# Mutating a nanobody against thioredoxin domain-containing protein 17

The target is thioredoxin domain-containing protein 17 from Parasitengona: MNEITVNSCSELNETLQQKKNEFRKIFILFTGSKDSEGNSWCPDCVKAEPVVKKTITKYSDQPSSLFVTAFVGARDVWKSAENAFRTSKDYRVRCVPTILKYGTSLRLEENQCADESLLEMLLEEE

The starting binder is a 113-residue nanobody: DVQLQASGGGSVQAGGSLRLSCVASQNINSFGYGGWYRQVPGSQRERVALIKGDSTLAAGSVEGRFTISRDNAKNSIYLQMNNLKPEDSAVYYCRAKGDGSYWGQGTQVTVSS

This is the structural model for those sequences.
């Protein structure tokens, strides 16, 4: 499974425009941005991170799949009602962490992102 | 080869409840995941609810109203549908996905306002 990291909604949009015809399945993790020391302000994102990494590794032999990590900003940037990830009609992110299957209505939110069975189901679903 | 028999559809007024059943011809414990999907004529089949092990996921449009479950002893997957709305009217299909993908024949749900 191929992995990309983006740090803004604009960067996410550009990445998806470039990659949408290259991959059959695209997943997007929306997660709290980390500070200069690598610390996250988002406890649920911290809980989900090791489970997400483990599950991506388990499904690493999917060359037609892309997993995008999108950092939504520091806590104050994320809390703004004008945050681009919140207002986007394509993503409509309302909480972090959120993992969505791009182009579908399937998403995992908050503690669901730390559920290995739900993650596996999301990555396996065709 | 796995065969799935879907049942439990019918006509109900808005606000009502139905329980759909899907019986598999063999043990469903070895499946990757199971689910319920629905289709309105002229539209693509949409995902309603999925189950793997004890974990379940429902589409946002039915979250809090529909509950997927399974009974391994009966090789069955269920969909409990509460507070039904006219927009829930569709043919409902169950699915079992493992090495292959298997579908039930569908059961019609009709919700009148």
């Amino acid at each position: 499974m191929n992995e990309i990291t983006v740090n803004s909604c604009s960067e996410l949009n550009e990445t998806l425009q470039q990659k949408k015809n290259e991959f059959r399945k695209i997943f997007i993790l929306f997660t709290g941005s980390k500070d200069s020391e690598g610390n996250s302000w988002c406890p649920d994102c911290v809980k989900a991170e090791p489970v997400v990494k483990k599950t991506i590794t388990k499904y690493s032999d999917q060359p037609s799949s892309l997993f995008v990590t999108a950092f939504v900003g520091a806590r104050d940037v994320w809390k703004s009602a004008e945050n681009a990830f919140r207002t986007s009609k394509d993503y409509r992110v309302r909480c972090v962490p959120t993992i969505l299957k791009y182009g579908t209505s399937l998403r995992l939110e908050e503690n669901q992102c730390a559920d290995e069975s739900l993650l596996e189901m999301l990555l396996e679903e065709e | 080869d796995v065969q799935l028999q879907a049942s439990g559809g019918g006509s109900v007024q808005a606000g009502g409840s139905l329980r759909l059943s899907c019986v598999a011809s063999q043990n469903i414990n070895s499946f990757g995941y199971g689910g319920w999907y629905r289709q309105v004529p002229g539209s693509q089949r949409e995902r309603v609810a999925l189950i793997k092990g004890d974990s379940t996921l429902a589409a946002g449009s039915v979250e809090g109203r529909f509950t997927i479950s399974r009974d391994n002893a009966k090789n069955s997957i269920y969909l409990q549908m509460n507070n039904l709305k006219p927009e829930d009217s569709a043919v409902y299909y169950c699915r079992a996905k493992g090495d292959g993908s298997y579908w039930g024949q569908g059961t019609q749900v009709t919700v009148s306002s």

The site lies toward the target's C-terminus, where a helix presents L118 and M121 beside strand residues L106 and L108. Acidic residues border this hydrophobic patch: D115, E120, E124 and the chain's last residues, E125 and E126.

The binder covers the patch with L50 and L57 of CDR2, rests Y33 of CDR1 against the target's M121, and meets the acids with R47, K52, R95 and K97. Numbering is sequential along each chain, with no antibody scheme. All structures and outcomes here are computed predictions, and real binding may differ.

## Round 1: T56A

The predicted verdict on T56A is much improved binding, and it becomes the running best. Threonine and alanine alike only graze the target's L118 from this CDR2 position. Elsewhere, binder G60 gains a backbone hydrogen bond with target S105 and binder L50 reaches target E125, while binder R95 loses its salt bridge to target E126. Removing a branched side chain may let the neighbouring backbone settle against the target.

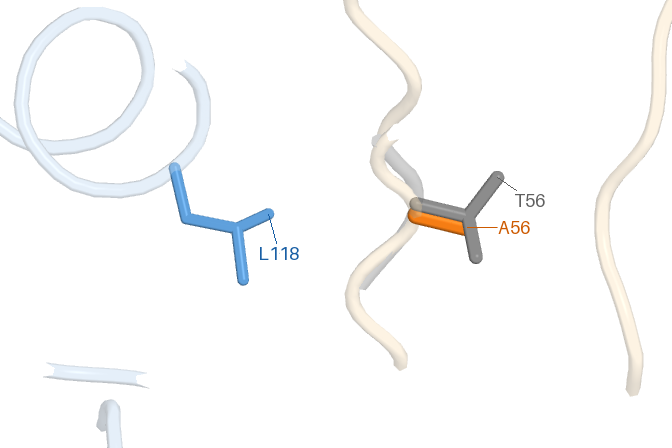
T56A beside target L118, with the old side chain gray, the new one orange and target residues blue. Here and below, any dashes link polar atoms that lie close in one sampled model; the text counts only contacts that most of the models share.

## Round 2: L57I

In the model, L57I behaves as a weaker binder and is set aside. Leucine rests on the target's L108, and isoleucine also reaches its L118 and M121. The wider contact does not explain the loss, though branching close to the backbone may suit this position poorly.

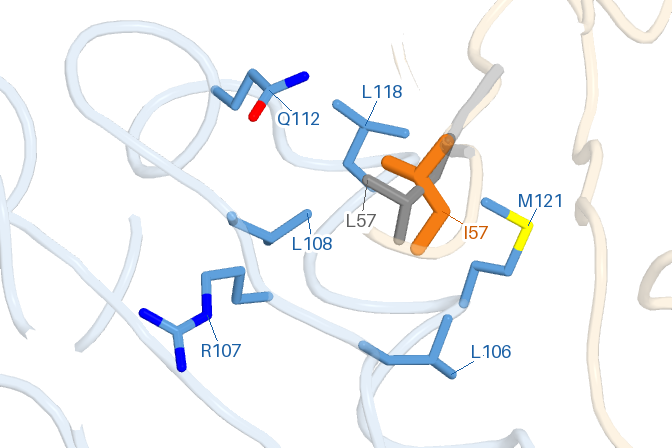
L57I with target L108, L118 and M121.

## Round 3: Y33R+L57D

If the binder takes on Y33R+L57D, its engagement is expected to be severely impaired, so neither is kept. Tyrosine lay against the target's M121, E124 and E125, and leucine against its L108; the variant cannot be placed reliably. Charges probably sit badly on this partly hydrophobic surface, but the two effects cannot be separated.

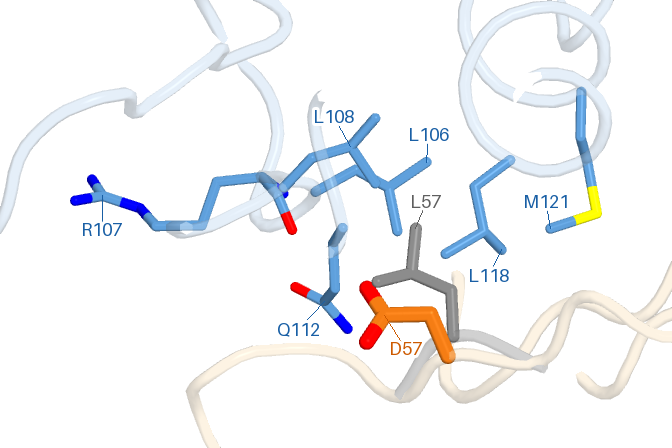
L57D, with the variant laid onto the earlier pose, near target L108, L118 and M121.

## Round 4: A56I

As far as predicted binding goes, A56I is strongly detrimental, and alanine stays. Isoleucine still only brushes the target's L118, but binder Y33 loses its packing against target E124 and its hydrogen bond to the target's E126 backbone. Threonine and isoleucine both trail alanine, suggesting that bulk or branching here disturbs how the binder sits.

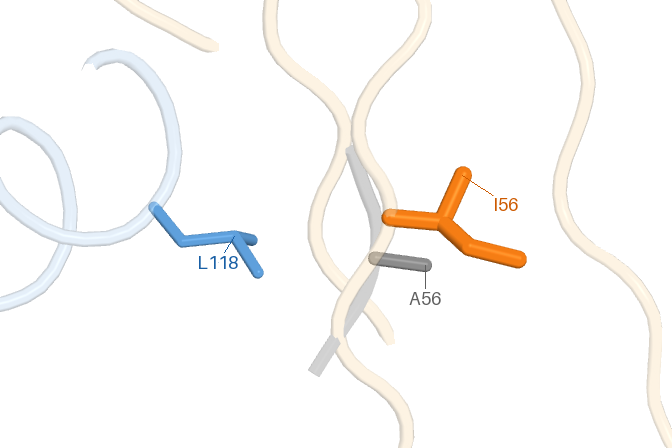
A56I beside target L118.

## Round 5: Y33K

The Y33K variant is predicted to lose much of its affinity and is dropped. The tyrosine ring spans the target's M121, E124 and E125, and the residue hydrogen-bonds to its E126 backbone. With lysine, no convincing binding mode emerges. Even among acids, a positive charge apparently cannot replace the broad ring.

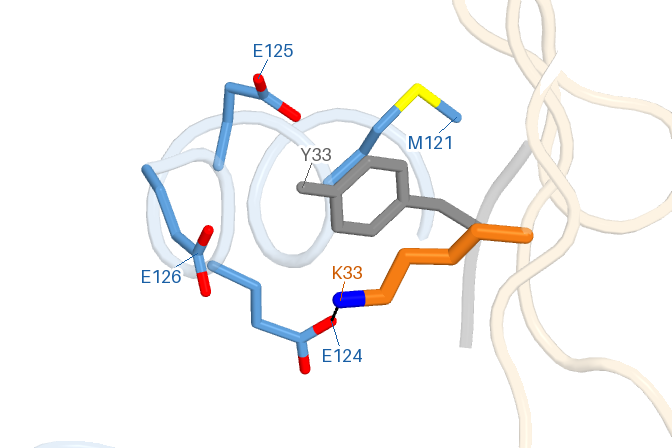
Y33K with target M121, E124, E125 and E126.

## Round 6: S55K

Per the model, binding moves upward after S55K, which joins T56A in the running best. Serine at this CDR2 position hydrogen-bonds to the target's D115 and touches its L118. Lysine forms a salt bridge with that aspartate and lies along the target's S117 and L118. Its charge and reach plausibly suit this end of the helix.

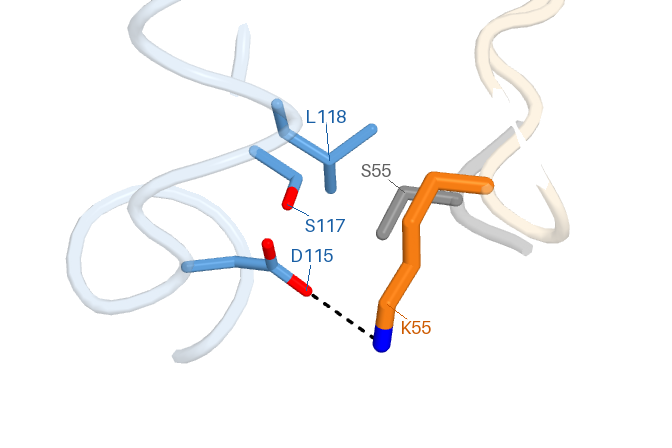
S55K with target D115, S117 and L118.

## Round 7: Y33F

The computed verdict on Y33F is worsened binding, so tyrosine stays. Phenylalanine keeps contact with the target's M121 and E125 and also touches its E124, but the hydrogen bond to its E126 backbone disappears. The hydroxyl seems to contribute something the ring alone cannot.

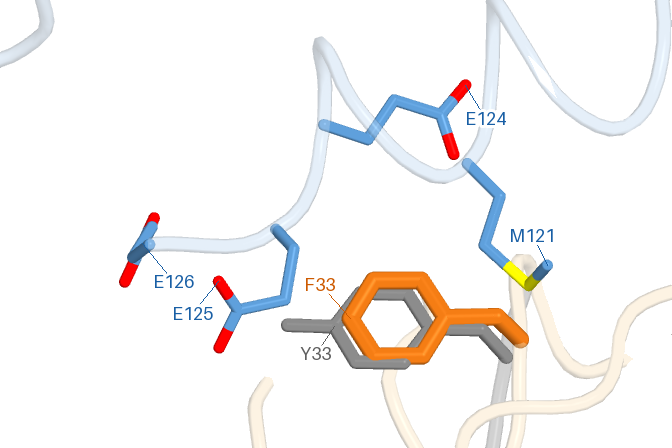
Y33F with target M121, E124, E125 and E126.

## Round 8: A58Y

A58Y is modelled as a compromised binder and is not kept. Neither side chain at this CDR2 position makes lasting contact with the target. However, binder K55 slips off target L118, and binder E63 loses a salt bridge to target R94, so the larger residue probably acts indirectly.

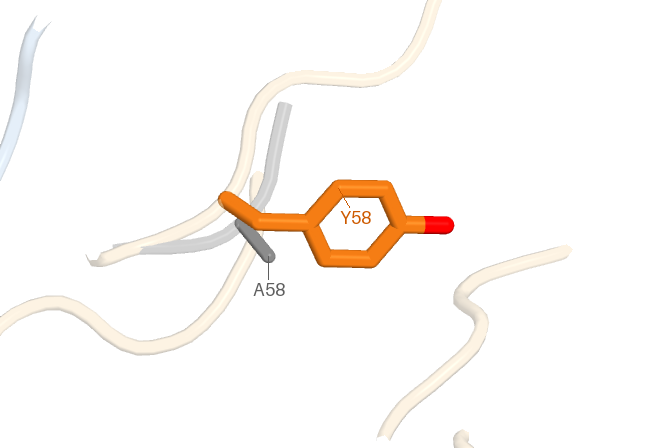
A58Y, with no target residue close enough to be drawn.

## Round 9: L50R

With L50R, the binder's engagement is expected to suffer badly, and leucine is retained. In the running best it nestles against the target's M121 and E125, whereas the arginine variant finds no dependable placement. Despite the nearby glutamate, a long charged side chain is probably hard to accommodate against the methionine.

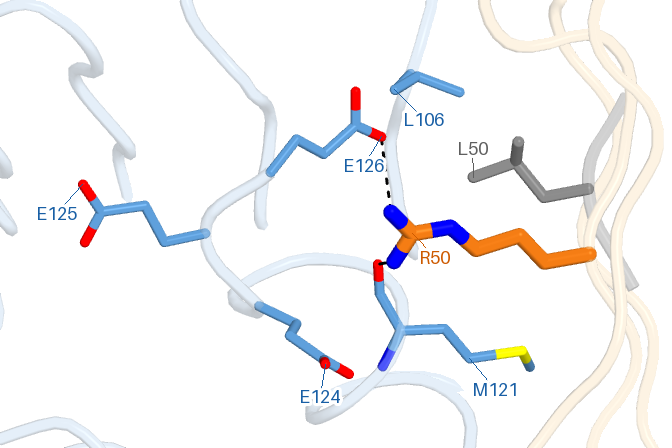
L50R with target L106, M121 and E125.

## Round 10: L50I

For predicted binding, L50I is also highly detrimental and is discarded. Isoleucine matches leucine in size and hydrophobicity, yet the complex becomes too uncertain to tell whether contact with the target's M121 and E125 survives. This suggests that the position depends on side-chain shape.

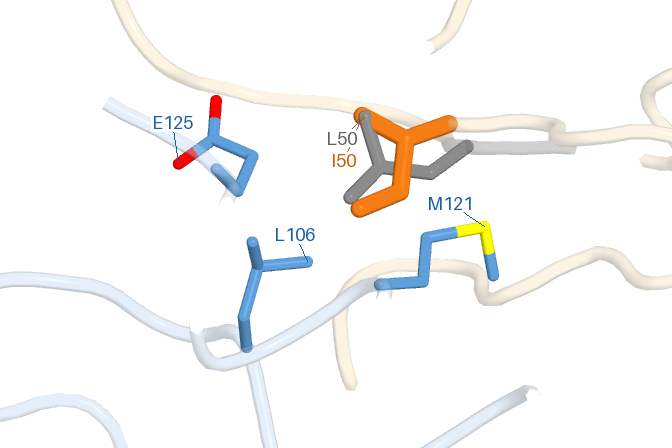
L50I with target L106, M121 and E125.

## Round 11: L57I

The L57I variant, now made with K55 present, again loses predicted affinity and is dropped. As before, isoleucine extends contact from the target's L108 to its L118 and M121. Touching more of a hydrophobic patch need not mean fitting it better.

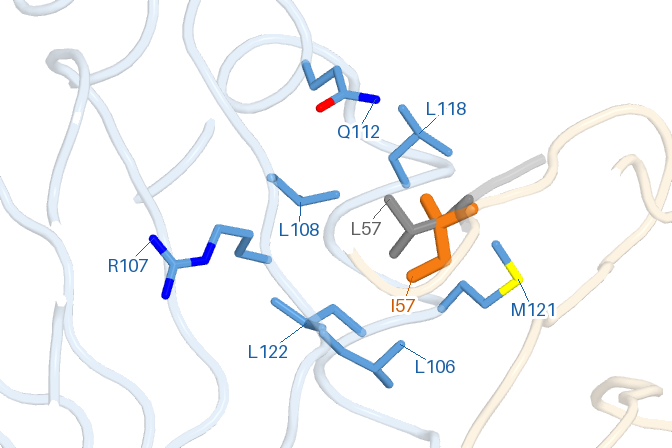
L57I with target L108, L118, M121 and L122.

## Round 12: G34L+R95H

Modelled binding rises with G34L+R95H, and both enter the running best. Position 34 in CDR1 has no persistent target contact as either glycine or leucine. In CDR3, R95 has by now regained its salt bridge to target E126, and histidine gives it up. Meanwhile, binder K52 gains packing against target E120, and binder K97 against target E126. The benefit may be indirect, and neither mutation can be credited alone.

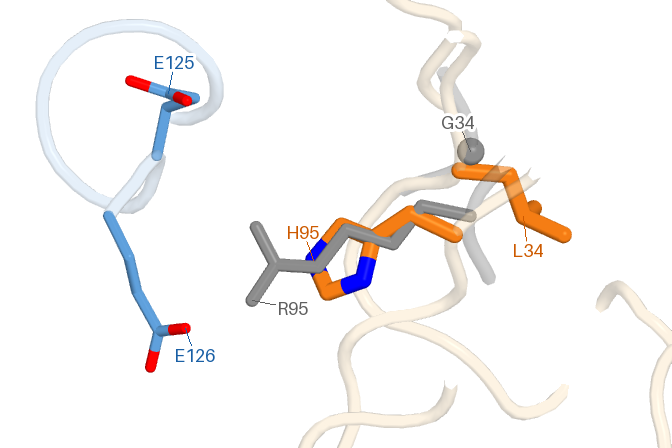
G34L+R95H with target E125 and E126.

## Round 13: L50Y

The predicted verdict on L50Y is much worse binding, so leucine stays. Tyrosine keeps contact with the target's M121 and E125 and adds a hydrogen bond to that methionine's backbone. Binder Y33 gains a hydrogen bond to target E124, but loses its packing on the target's E124 and E125 and its bond to the E126 backbone. The new ring may crowd Y33 out of position.

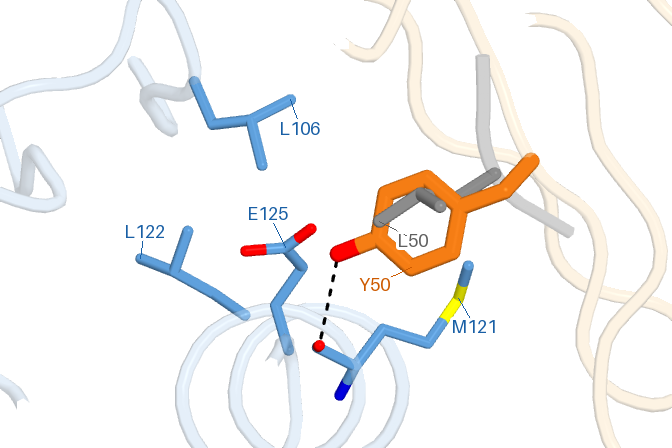
L50Y with target L106, M121, L122 and E125.

## Round 14: I51L

I51L behaves in the model as a severely compromised binder and is set aside. This CDR2 isoleucine only skims the target's M121, yet the leucine variant has no well-defined binding mode. Direct contacts do not explain this; I51 may support its neighbours in the binder, L50 and K52.

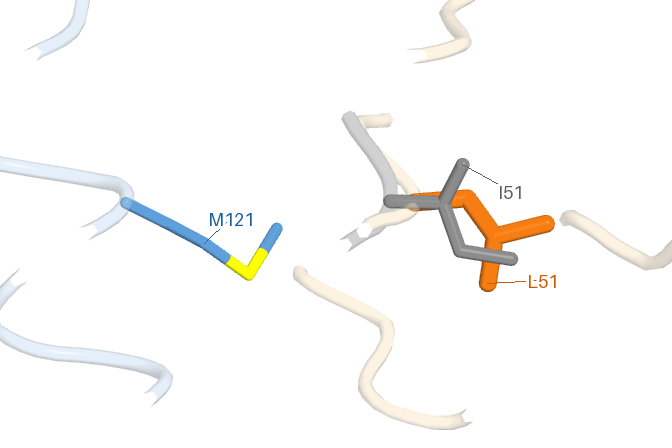
I51L beside target M121.

## Round 15: Y33F

If the current running best takes on Y33F, its engagement is predicted to be greatly impaired, and tyrosine again stays. The ring still meets the target's M121, E124 and E125, without the bond to its E126 backbone. This time binder R47, L50 and K52 also lose contact with target T104, M121 and E120, respectively. The hydroxyl may help hold the wider interface in register.

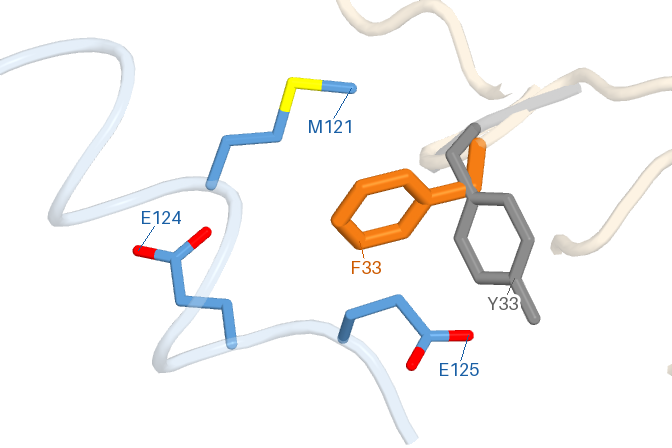
Y33F, with the old binder laid onto the new pose, near target M121, E124 and E125.

## Round 16: K55S

As far as computed binding goes, K55S is about neutral, and the running best keeps lysine. Serine trades the salt bridge with target D115 for a hydrogen bond and still touches target L118, while binder K97 loses its salt bridge to target E126. Lysine's earlier advantage seems to depend on the surrounding sequence, for reasons the contacts leave unclear.

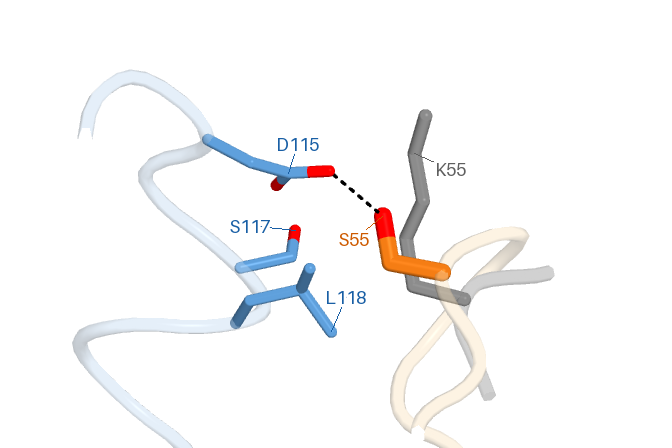
K55S with target D115, S117 and L118.

## Round 17: K97N

The K97N variant suffers a large loss of predicted affinity and is dropped. The CDR3 lysine forms a salt bridge with the target's E126, whereas asparagine hydrogen-bonds to the backbone of target R107, with the binder in a different pose. Lysine probably helps set the orientation by holding the acidic tail.

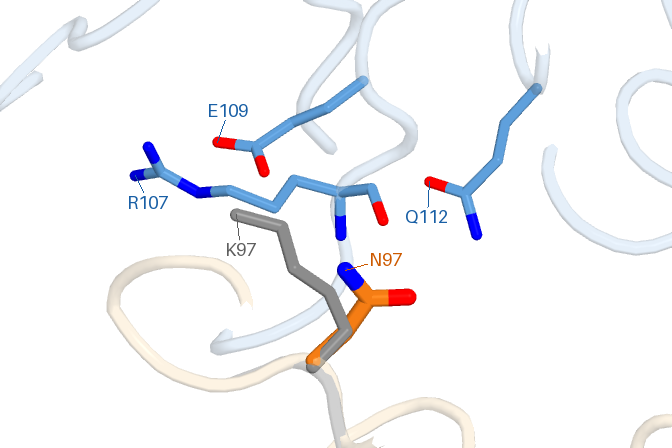
K97N, with the old binder laid onto the new pose, near target R107, E109 and Q112.

## The resulting design

The overall best carries G34L+S55K+T56A+R95H. Its interface is modelled with confidence, and it is predicted to bind far better than the starting nanobody.

Its sequence is: DVQLQASGGGSVQAGGSLRLSCVASQNINSFGYLGWYRQVPGSQRERVALIKGDKALAAGSVEGRFTISRDNAKNSIYLQMNNLKPEDSAVYYCHAKGDGSYWGQGTQVTVSS

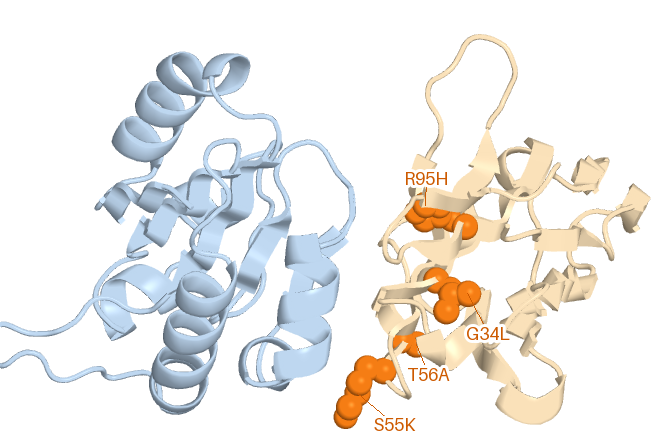
The whole final complex, with the target pale blue, the binder pale orange and side chains that differ from the start as orange spheres.

## What this target wants from a binder

The predictions favor a closely fitted hydrophobic centre: binder L50 against target M121, binder L57 against target L108, and binder Y33 supplying both a ring for packing and a hydroxyl for the target's E126 backbone.

Around that centre they favor positive side chains, with binder R47, K52 and K97 pairing with target E125, E124 and E126, respectively, although only K97 of these is tested by mutation. Binder position 55 can meet target D115 with lysine or, in the final background, serine. Not every salt bridge appears necessary, since the binder does without that of R95 when L34 and H95 come together.

They also favor a small alanine at binder position 56 and retaining I51, though both scarcely reach the target. The changes to avoid in the binder are charge at 33 or 50, isoleucine in place of either central leucine, bulky residues at 50, 56 or 58, and loss of the Y33 hydroxyl or the lysine at 97.